Nanobody recognition of ribosomal protein bS6

A lone tryptophan sits among the strands that form this binding site on bS6, a protein of the small ribosomal subunit from Chloroflexota. Charged side chains flank it, and a stretch of aliphatic and aromatic residues runs across the sheet toward a loop.

Target sequence: MRKYELVFIARPDLEENALGEVIQKVSNWITENNGNIEKIDQWGKRKLAYPIRKQTEGHYVLMNLALPPAFVPELERNLRYLEQVMRFLITQQ

Starting nanobody: QLQLVESGGGLVQAGGSMRLSCAASRNVADYLMGWHRQAPGKQRELVAKILDDRTDYADSVKGRFTISRDNTKNTVYLQMNSLKVEDTAVYYCAAIDLAIMKAYWGQGTQVTVSS

Backbone model:
């Protein structure tokens, strides 16, 4: 188990319920793969410094995670295929 | 490339105060800035983070530590009050450029809290 921080930026057109479903989906991937979510912090819809997919805003979500390191590549792959997520970064704490 | 240089660490008695500084080599006003620490034999842990005027803290330091920034100096601070021996660690400054999703780390500054 190692500690990670996940930052992801979700599409700005998601309403609160839809954003919640994205957060829950990501959370389920983690808990179903021997991970633990230590904190979820929604920093809200924010302007981007540069457009992503022609969007000038995005929903920022930060998560503090404890994961097996071997799962990180799969989590990255799952995030890359999640249409509602425009960008993400996983950093080891 | 962005460079981060921490300063202000050293030896302090328990109950004391210390202020850490992180000087950035260029403008970081739009970055997610943070302080992390690593005690001997332990994993590195998040201490505090700041984006714009929003801050967040680890439970172990809440109420004792304050993160702040001065964008005119490209500097982020960590004010540490009521220090405990358990706060002994190397403290690292971190920055995330949210536009390109890239992380930068400083080299760290040692904080030692003696009883």
């Amino acid at each position: 188990m190692r500690k990670y921080e996940l930052v992801f930026i979700a599409r700005p057109d998601l309403e609160e319920n839809a954003l919640g479903e994205v957060i829950q989906k990501v959370s389920n991937w983690i808990t179903e793969n021997n991970g633990n979510i230590e904190k979820i912090d929604q920093w809200g819809k924010r302007k981007l410094a540069y457009p992503i997919r022609k969007q000038t805003e995005g929903h920022y979500v930060l998560m503090n995670l404890a994961l097996p390191p071997a799962f990180v590549p799969e989590l990255e792959r799952n995030l890359r295929y999640l249409e509602q997520v425009m960008r993400f970064l996983i950093t080891q704490q | 490339q962005l460079q981060l240089v921490e300063s202000g660490g050293g030896l302090v008695q328990a109950g004391g105060s210390m202020r850490l500084s992180c000087a950035a080599s260029r403008n970081v006003a739009d970055y997610l800035m943070g302080w992390h620490r690593q005690a001997p034999g332990k994993q590195r842990e998040l201490v505090a983070k700041i984006l714009d005027d929003r801050t967040d803290y680890a439970d172990s330091v809440k109420g004792r530590f304050t993160i702040s920034r001065d964008n005119t100096k490209n500097t982020v601070y960590l004010q540490m009050n009521s220090l405990k021996v358990e706060d002994t660690a190397v403290y690292y400054c971190a920055a995330i450029d949210l536009a390109i999703m890239k992380a930068y780390w400083g080299q760290g500054t040692q904080v030692t809290v003696s009883s």

Structures and outcomes alike were predicted by computation, with no measured affinities to support them. Residues are numbered sequentially along each chain, not by an antibody scheme.

At the start, the binder's CDR2 surrounded target Trp43 and formed salt bridges with target Glu5, Lys39, Asp41 and Arg46. CDR3 lay against target Val7, Tyr50, Tyr60 and the strand from Arg87 to Leu89, while the framework held target Gln93. Each round made one or two swaps in the incumbent, the best design so far, and was judged against it.

Round 1. Histidine in place of Ile96, in CDR3, was predicted to impair binding severely. The isoleucine had rested against target Leu89, and the variant could not be placed reliably. A polar ring may be a poor partner for that aliphatic surface.

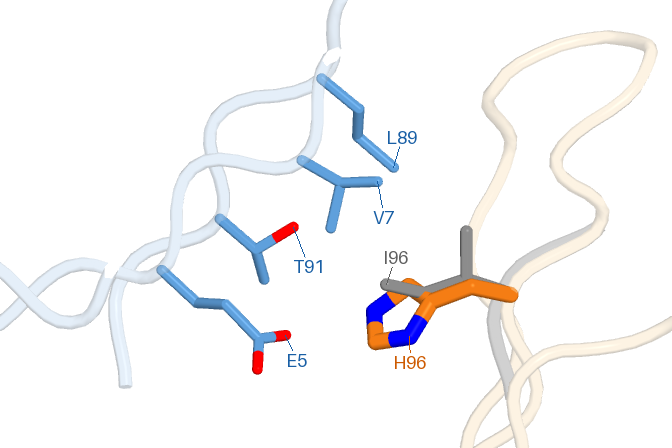
Histidine in place of Ile96 near target Val7 and Leu89, with the old side chain gray, the new one orange and target residues blue. Here and below, any dashes link polar atoms that lie close in one sampled model; the text goes by what most predictions agree on, which may be fewer bonds.

Round 2. With isoleucine in place of Asp52 and glycine in place of Arg54, both in CDR2, the nanobody was predicted to bind worse. The aspartate had paired with target Arg46; the arginine had engaged target Asp41, Trp43 and the Gln42 backbone. No dependable pose emerged, but neither replacement could supply a salt bridge.

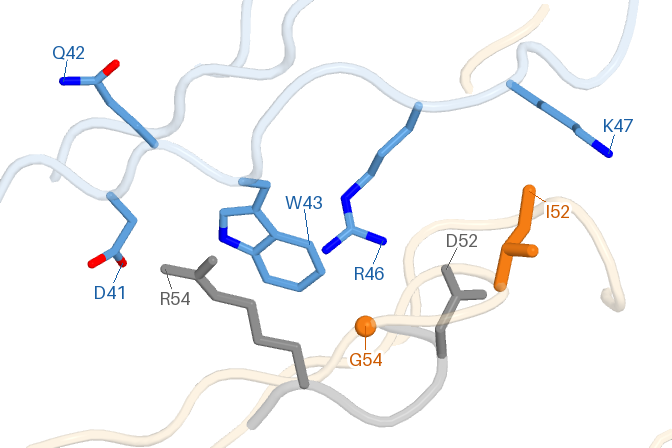
Isoleucine in place of Asp52 and glycine in place of Arg54, near target Asp41, Trp43 and Arg46.

Round 3. Lysine in place of Arg54, with aspartate in place of Ala99 in CDR3, was computed to be unfavorable. The binding geometry was uncertain. Lysine kept the charge but lacked arginine's flat guanidinium group, while aspartate put a charge where alanine had touched target Tyr50. Either could have been responsible.

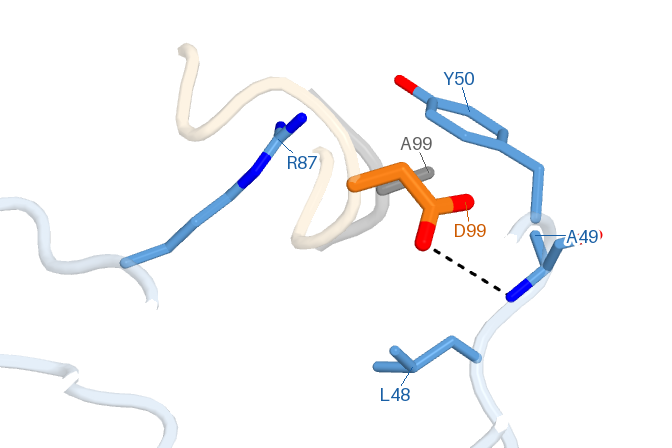
Aspartate in place of Ala99, near target Leu48, Tyr50 and Arg87.

Round 4. Methionine in place of Ala99 was predicted to improve binding. Where alanine had reached only target Tyr50, methionine also met Leu48, Ala49 and Ile52, and backbone hydrogen bonds formed with target Tyr50 and Arg87. Fuller coverage of this nonpolar loop probably outweighed losses elsewhere, including the salt bridge from binder Arg54 to target Asp41. The swap was carried forward.

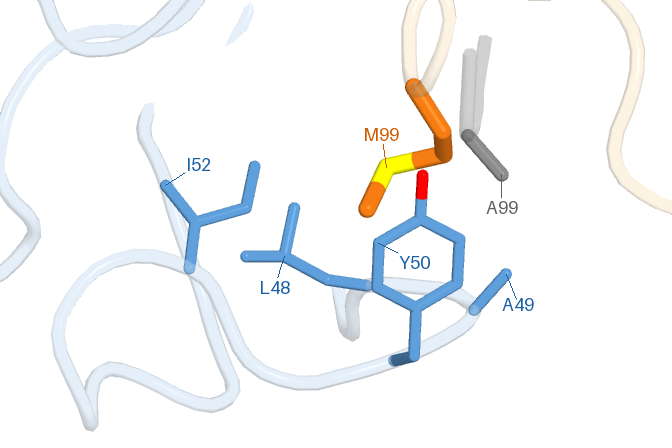
Methionine in place of Ala99, near target Leu48, Ala49, Tyr50 and Ile52.

Round 5. Methionine in place of Leu32, in CDR1, and tyrosine in place of Asp52 were together predicted to be damaging. Position 32 kept target Val7 and Leu62 but lost Trp43. Tyrosine merely grazed target Arg46 and Lys47, forfeiting the aspartate's salt bridge. Binder Arg54 regained target Asp41, apparently without compensating.

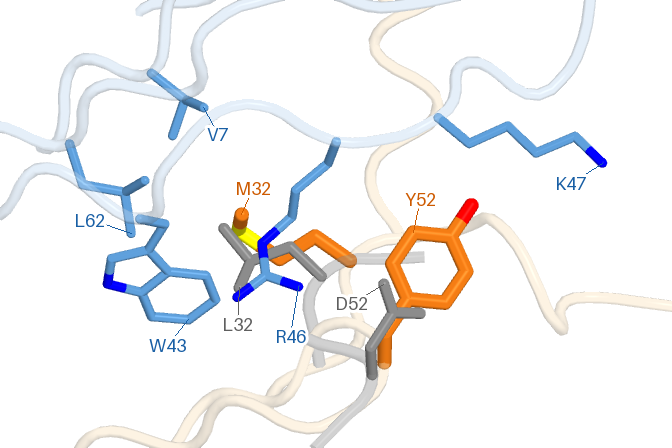
Methionine in place of Leu32 and tyrosine in place of Asp52, near target Val7, Trp43 and Arg46.

Round 6. Isoleucine in place of Leu32 and valine in place of Leu98, in CDR3, were computed to be favorable. Isoleucine retained only target Val7. Valine kept target Val7, Ile9 and Phe88 and added Arg87, but gave up Phe8, Tyr60 and Leu89. Meanwhile binder Asp30 gained a salt bridge to target Arg46, so the beta-branched residues may have let the loops settle differently. Both swaps entered the incumbent.

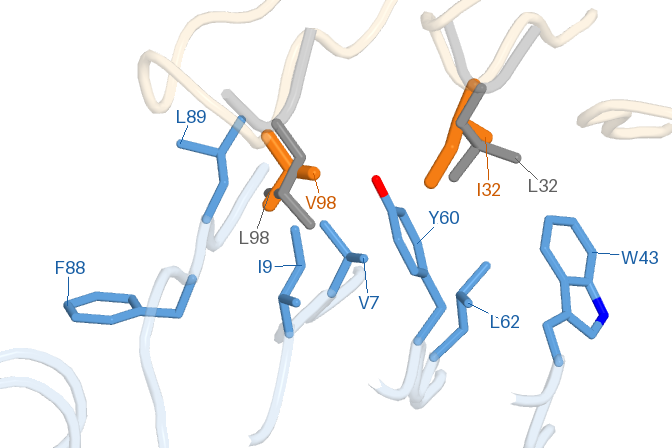
Isoleucine in place of Leu32 and valine in place of Leu98, near target Val7, Ile9, Trp43 and Phe88.

Round 7. Arginine in place of Lys49, in CDR2, and phenylalanine in place of Met99 were predicted to impair binding. Arginine preserved the salt bridge to target Glu5 and added a hydrogen bond to target Asn64. Phenylalanine lost both the packing and the backbone hydrogen bond with target Tyr50, suggesting, without isolating the cause, that a rigid ring fitted the loop less well.

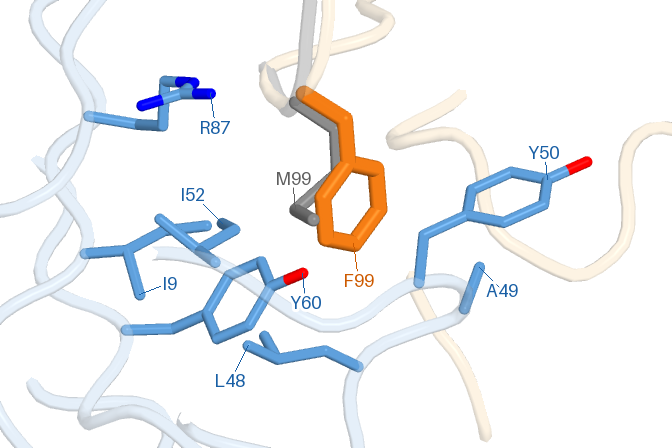
Phenylalanine in place of Met99, near target Leu48, Tyr50 and Ile52.

Round 8. A variant with leucine in place of Val98 and aspartate in place of Met99 was predicted to bind far worse. Its position on the target was unresolved. Since leucine had served in earlier incumbents, suspicion fell on the aspartate, whose charge would be costly to bury against target Leu48, Tyr50 and Ile52.

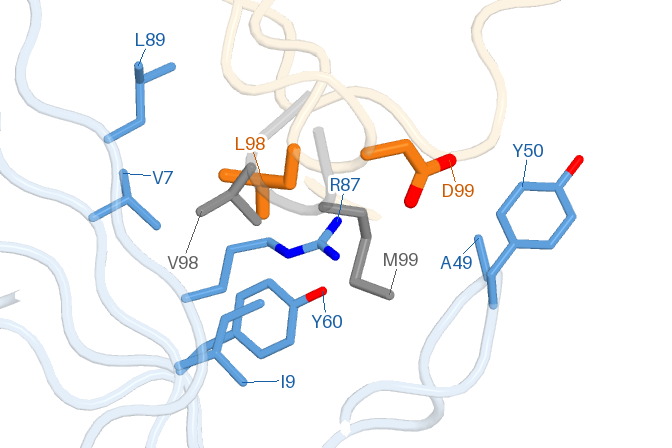
Leucine in place of Val98 and aspartate in place of Met99, near target Val7, Ile9 and Tyr50.

Round 9. Tyrosine in place of both Asp30 in CDR1 and Ile100 in CDR3 was computed to be unfavorable. Binder Tyr30 lay against target Leu48 and Ala49, and Tyr100 firmed up a marginal contact with target Tyr50. The added packing apparently did not repay the loss of Asp30's salt bridge to target Arg46, even though binder Asp53 took up that partner.

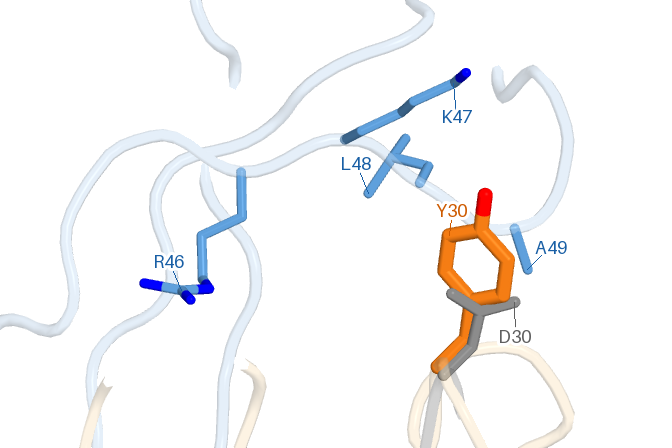
Tyrosine in place of Asp30, near target Arg46, Leu48 and Ala49.

Round 10. Arginine in place of Asp52 and tyrosine in place of Thr55, both in CDR2, were predicted to be severely damaging. Target Arg46 lost its salt bridges with binder positions 52 and 30, though it gained one with Asp53. The tyrosine found no lasting contact. Charge reversal beside the target arginine was the likelier cause.

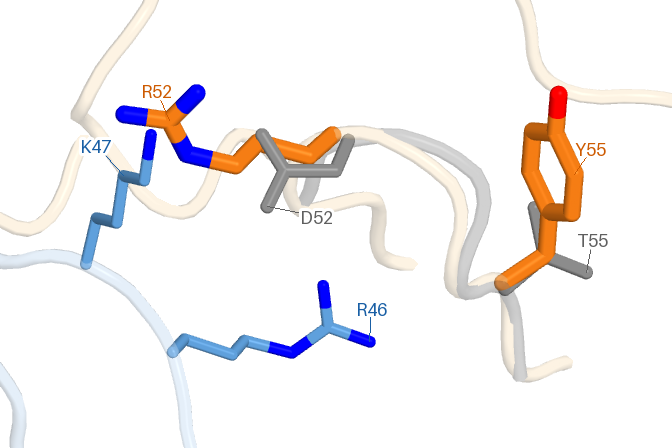
Arginine in place of Asp52 and tyrosine in place of Thr55, with target Arg46 and Lys47.

Round 11. Leucine in place of Arg54 was predicted to impair binding greatly. Leucine still leaned on target Trp43 and also reached Arg46, but its side chain could not donate the hydrogen bond to the Trp43 backbone. Binder Asp30 lost its salt bridge as well. Nonpolar contact alone seemed insufficient here.

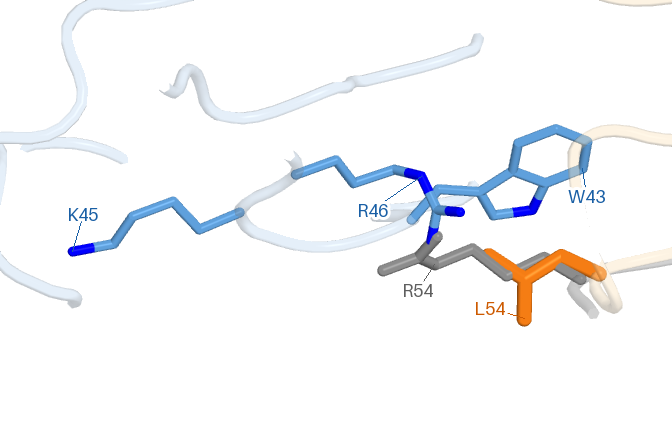
Leucine in place of Arg54, near target Trp43, Lys45 and Arg46.

Round 12. Phenylalanine in place of Lys49, with tryptophan in place of Met101 in CDR3, was computed to be highly unfavorable. No trustworthy complex was obtained. Phenylalanine could not reproduce the salt bridge to target Glu5, and tryptophan may have been too bulky where methionine had fitted against target Arg87 and Phe88.

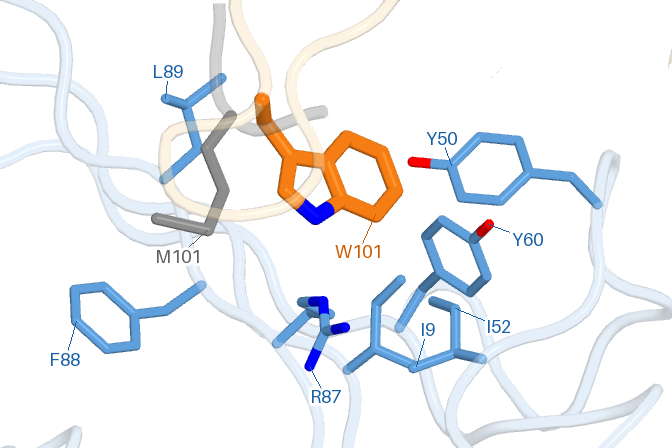
Tryptophan in place of Met101, near target Arg87, Phe88 and Leu89.

Round 13. With glutamate in place of Leu51 and methionine in place of Arg54, both in CDR2, the nanobody was predicted to bind much worse. The pose was again uncertain. Glutamate brought charge to a position nestled among target Trp43, Arg46 and Tyr60, while methionine lacked a donor for the Trp43 backbone. Both plausibly contributed.

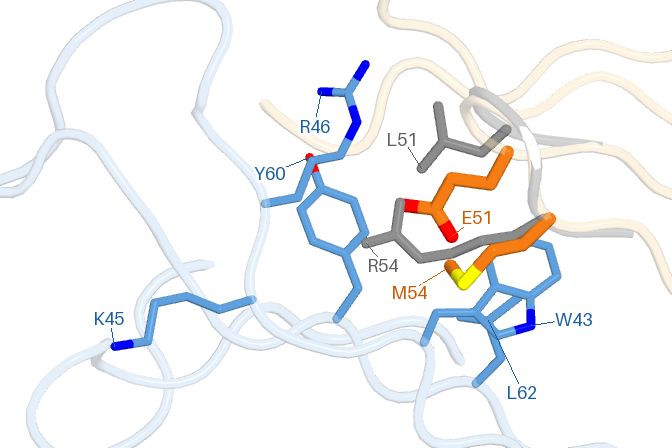
Glutamate in place of Leu51 and methionine in place of Arg54, laid onto the earlier design's pose near target Trp43, Arg46 and Tyr60.

Round 14. Tyrosine in place of Asp56, in CDR2, and aspartate in place of Met99 were predicted to be very damaging. With no reliable pose, the explanation rested on what was removed: a carboxylate paired with target Lys39, and the nonpolar side chain covering the target's Tyr50 loop.

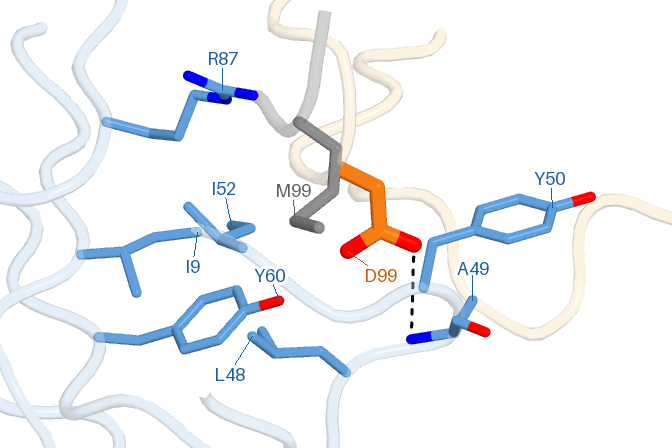
Aspartate in place of Met99, near target Leu48, Tyr50 and Ile52.

Round 15. Glutamine in place of Asp52 was computed to be unfavorable. The salt bridge to target Arg46 became a hydrogen bond, binder Asp30 lost its own bridge, and binder Arg54 released the target Trp43 backbone. New salt bridges from binder Asp53 and Arg54 did not appear to compensate. This single swap suggested that position 52 needed negative charge as well as polarity.

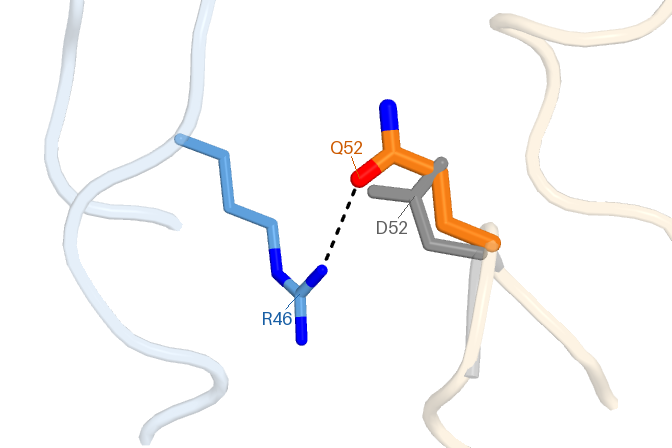
Glutamine in place of Asp52, beside target Arg46.

Round 16. Aspartate in place of Tyr31, in CDR1, and methionine in place of Ile50, in CDR2, were predicted to be advantageous. Their own contacts did not explain this: before and after, position 31 had no steady partner and position 50 only brushed target Trp43. The effect may have been indirect, since hydrogen bonds appeared from the binder's Ala29 backbone, His36 and Asp56 to target Arg46, Glu5 and Asn64, respectively. Both swaps were kept.

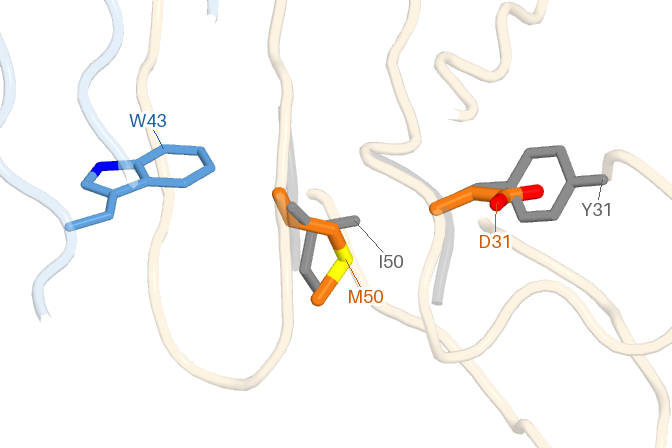
Aspartate in place of Tyr31 and methionine in place of Ile50, with target Trp43.

Round 17. Glutamate in place of Asp30 and asparagine in place of Lys49 were predicted to impair binding sharply. Despite its charge, glutamate lost the salt bridge to target Arg46. The short, neutral asparagine kept only a hydrogen bond to target Glu5, leaving Leu62 and Asn64, and binder His36 and Leu46 also lost Glu5. Reach as well as charge probably mattered.

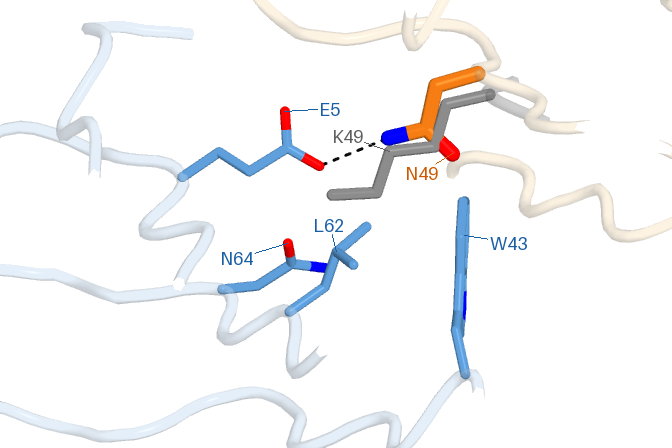
Asparagine in place of Lys49, near target Glu5, Leu62 and Asn64.

Round 18. Isoleucine in place of Met50 and leucine in place of Val98 were predicted to be tolerated, leaving binding about the same. Position 50 still only skimmed target Trp43. Leucine spread onto target Phe8, Tyr60, Phe88 and Leu89, but hydrogen bonds from binder His36, Leu46 and Asp56 disappeared. Gains and losses may have cancelled, and the incumbent stood.

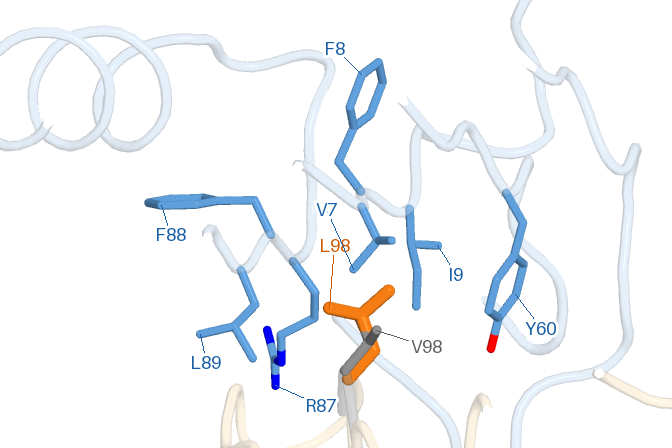
Leucine in place of Val98, near target Val7, Ile9, Tyr60 and Phe88.

The best design came from round 16 and was predicted to bind far better than the starting nanobody, with a confidently modelled interface. Its new residues were Asp31, Ile32, Met50, Val98 and Met99.

Final sequence: QLQLVESGGGLVQAGGSMRLSCAASRNVADDIMGWHRQAPGKQRELVAKMLDDRTDYADSVKGRFTISRDNTKNTVYLQMNSLKVEDTAVYYCAAIDVMIMKAYWGQGTQVTVSS

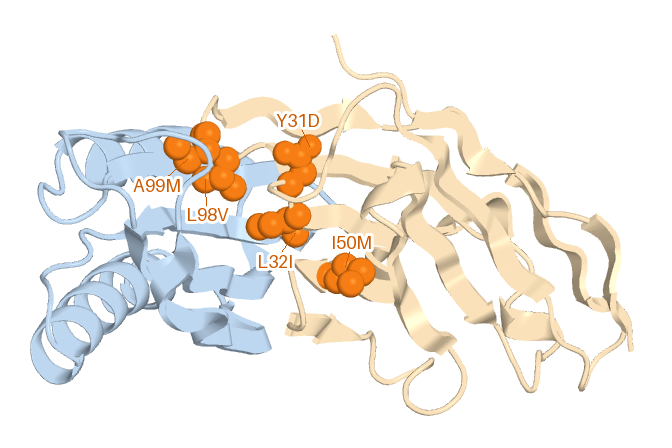
The whole final complex, with the target pale blue, the binder pale orange and side chains that differ from the start as orange spheres.

On the nonpolar side of the site, the predictions favored a flexible methionine at binder position 99, covering target Leu48, Tyr50 and Ile52. This was the only gain traced to a single swap. Aliphatic residues at binder positions 32 and 98 suited the patch around target Val7, and binder Leu51, Ile96 and Met101 remained in every incumbent.

On the polar side, they favored matched charges of suitable length: binder Asp30 and Asp52 around target Arg46, binder Lys49 against target Glu5, and binder Asp56 against target Lys39. Binder Arg54 supplied both packing and a hydrogen bond to the backbone at target Trp43.

The predictions argued most directly against histidine at binder position 96, leucine at 54 and loss of the negative charge at 52. Paired swaps also cautioned against aspartate or phenylalanine at 99 and an uncharged residue at 49. Extra packing was generally a poor exchange for an established salt bridge to target Arg46.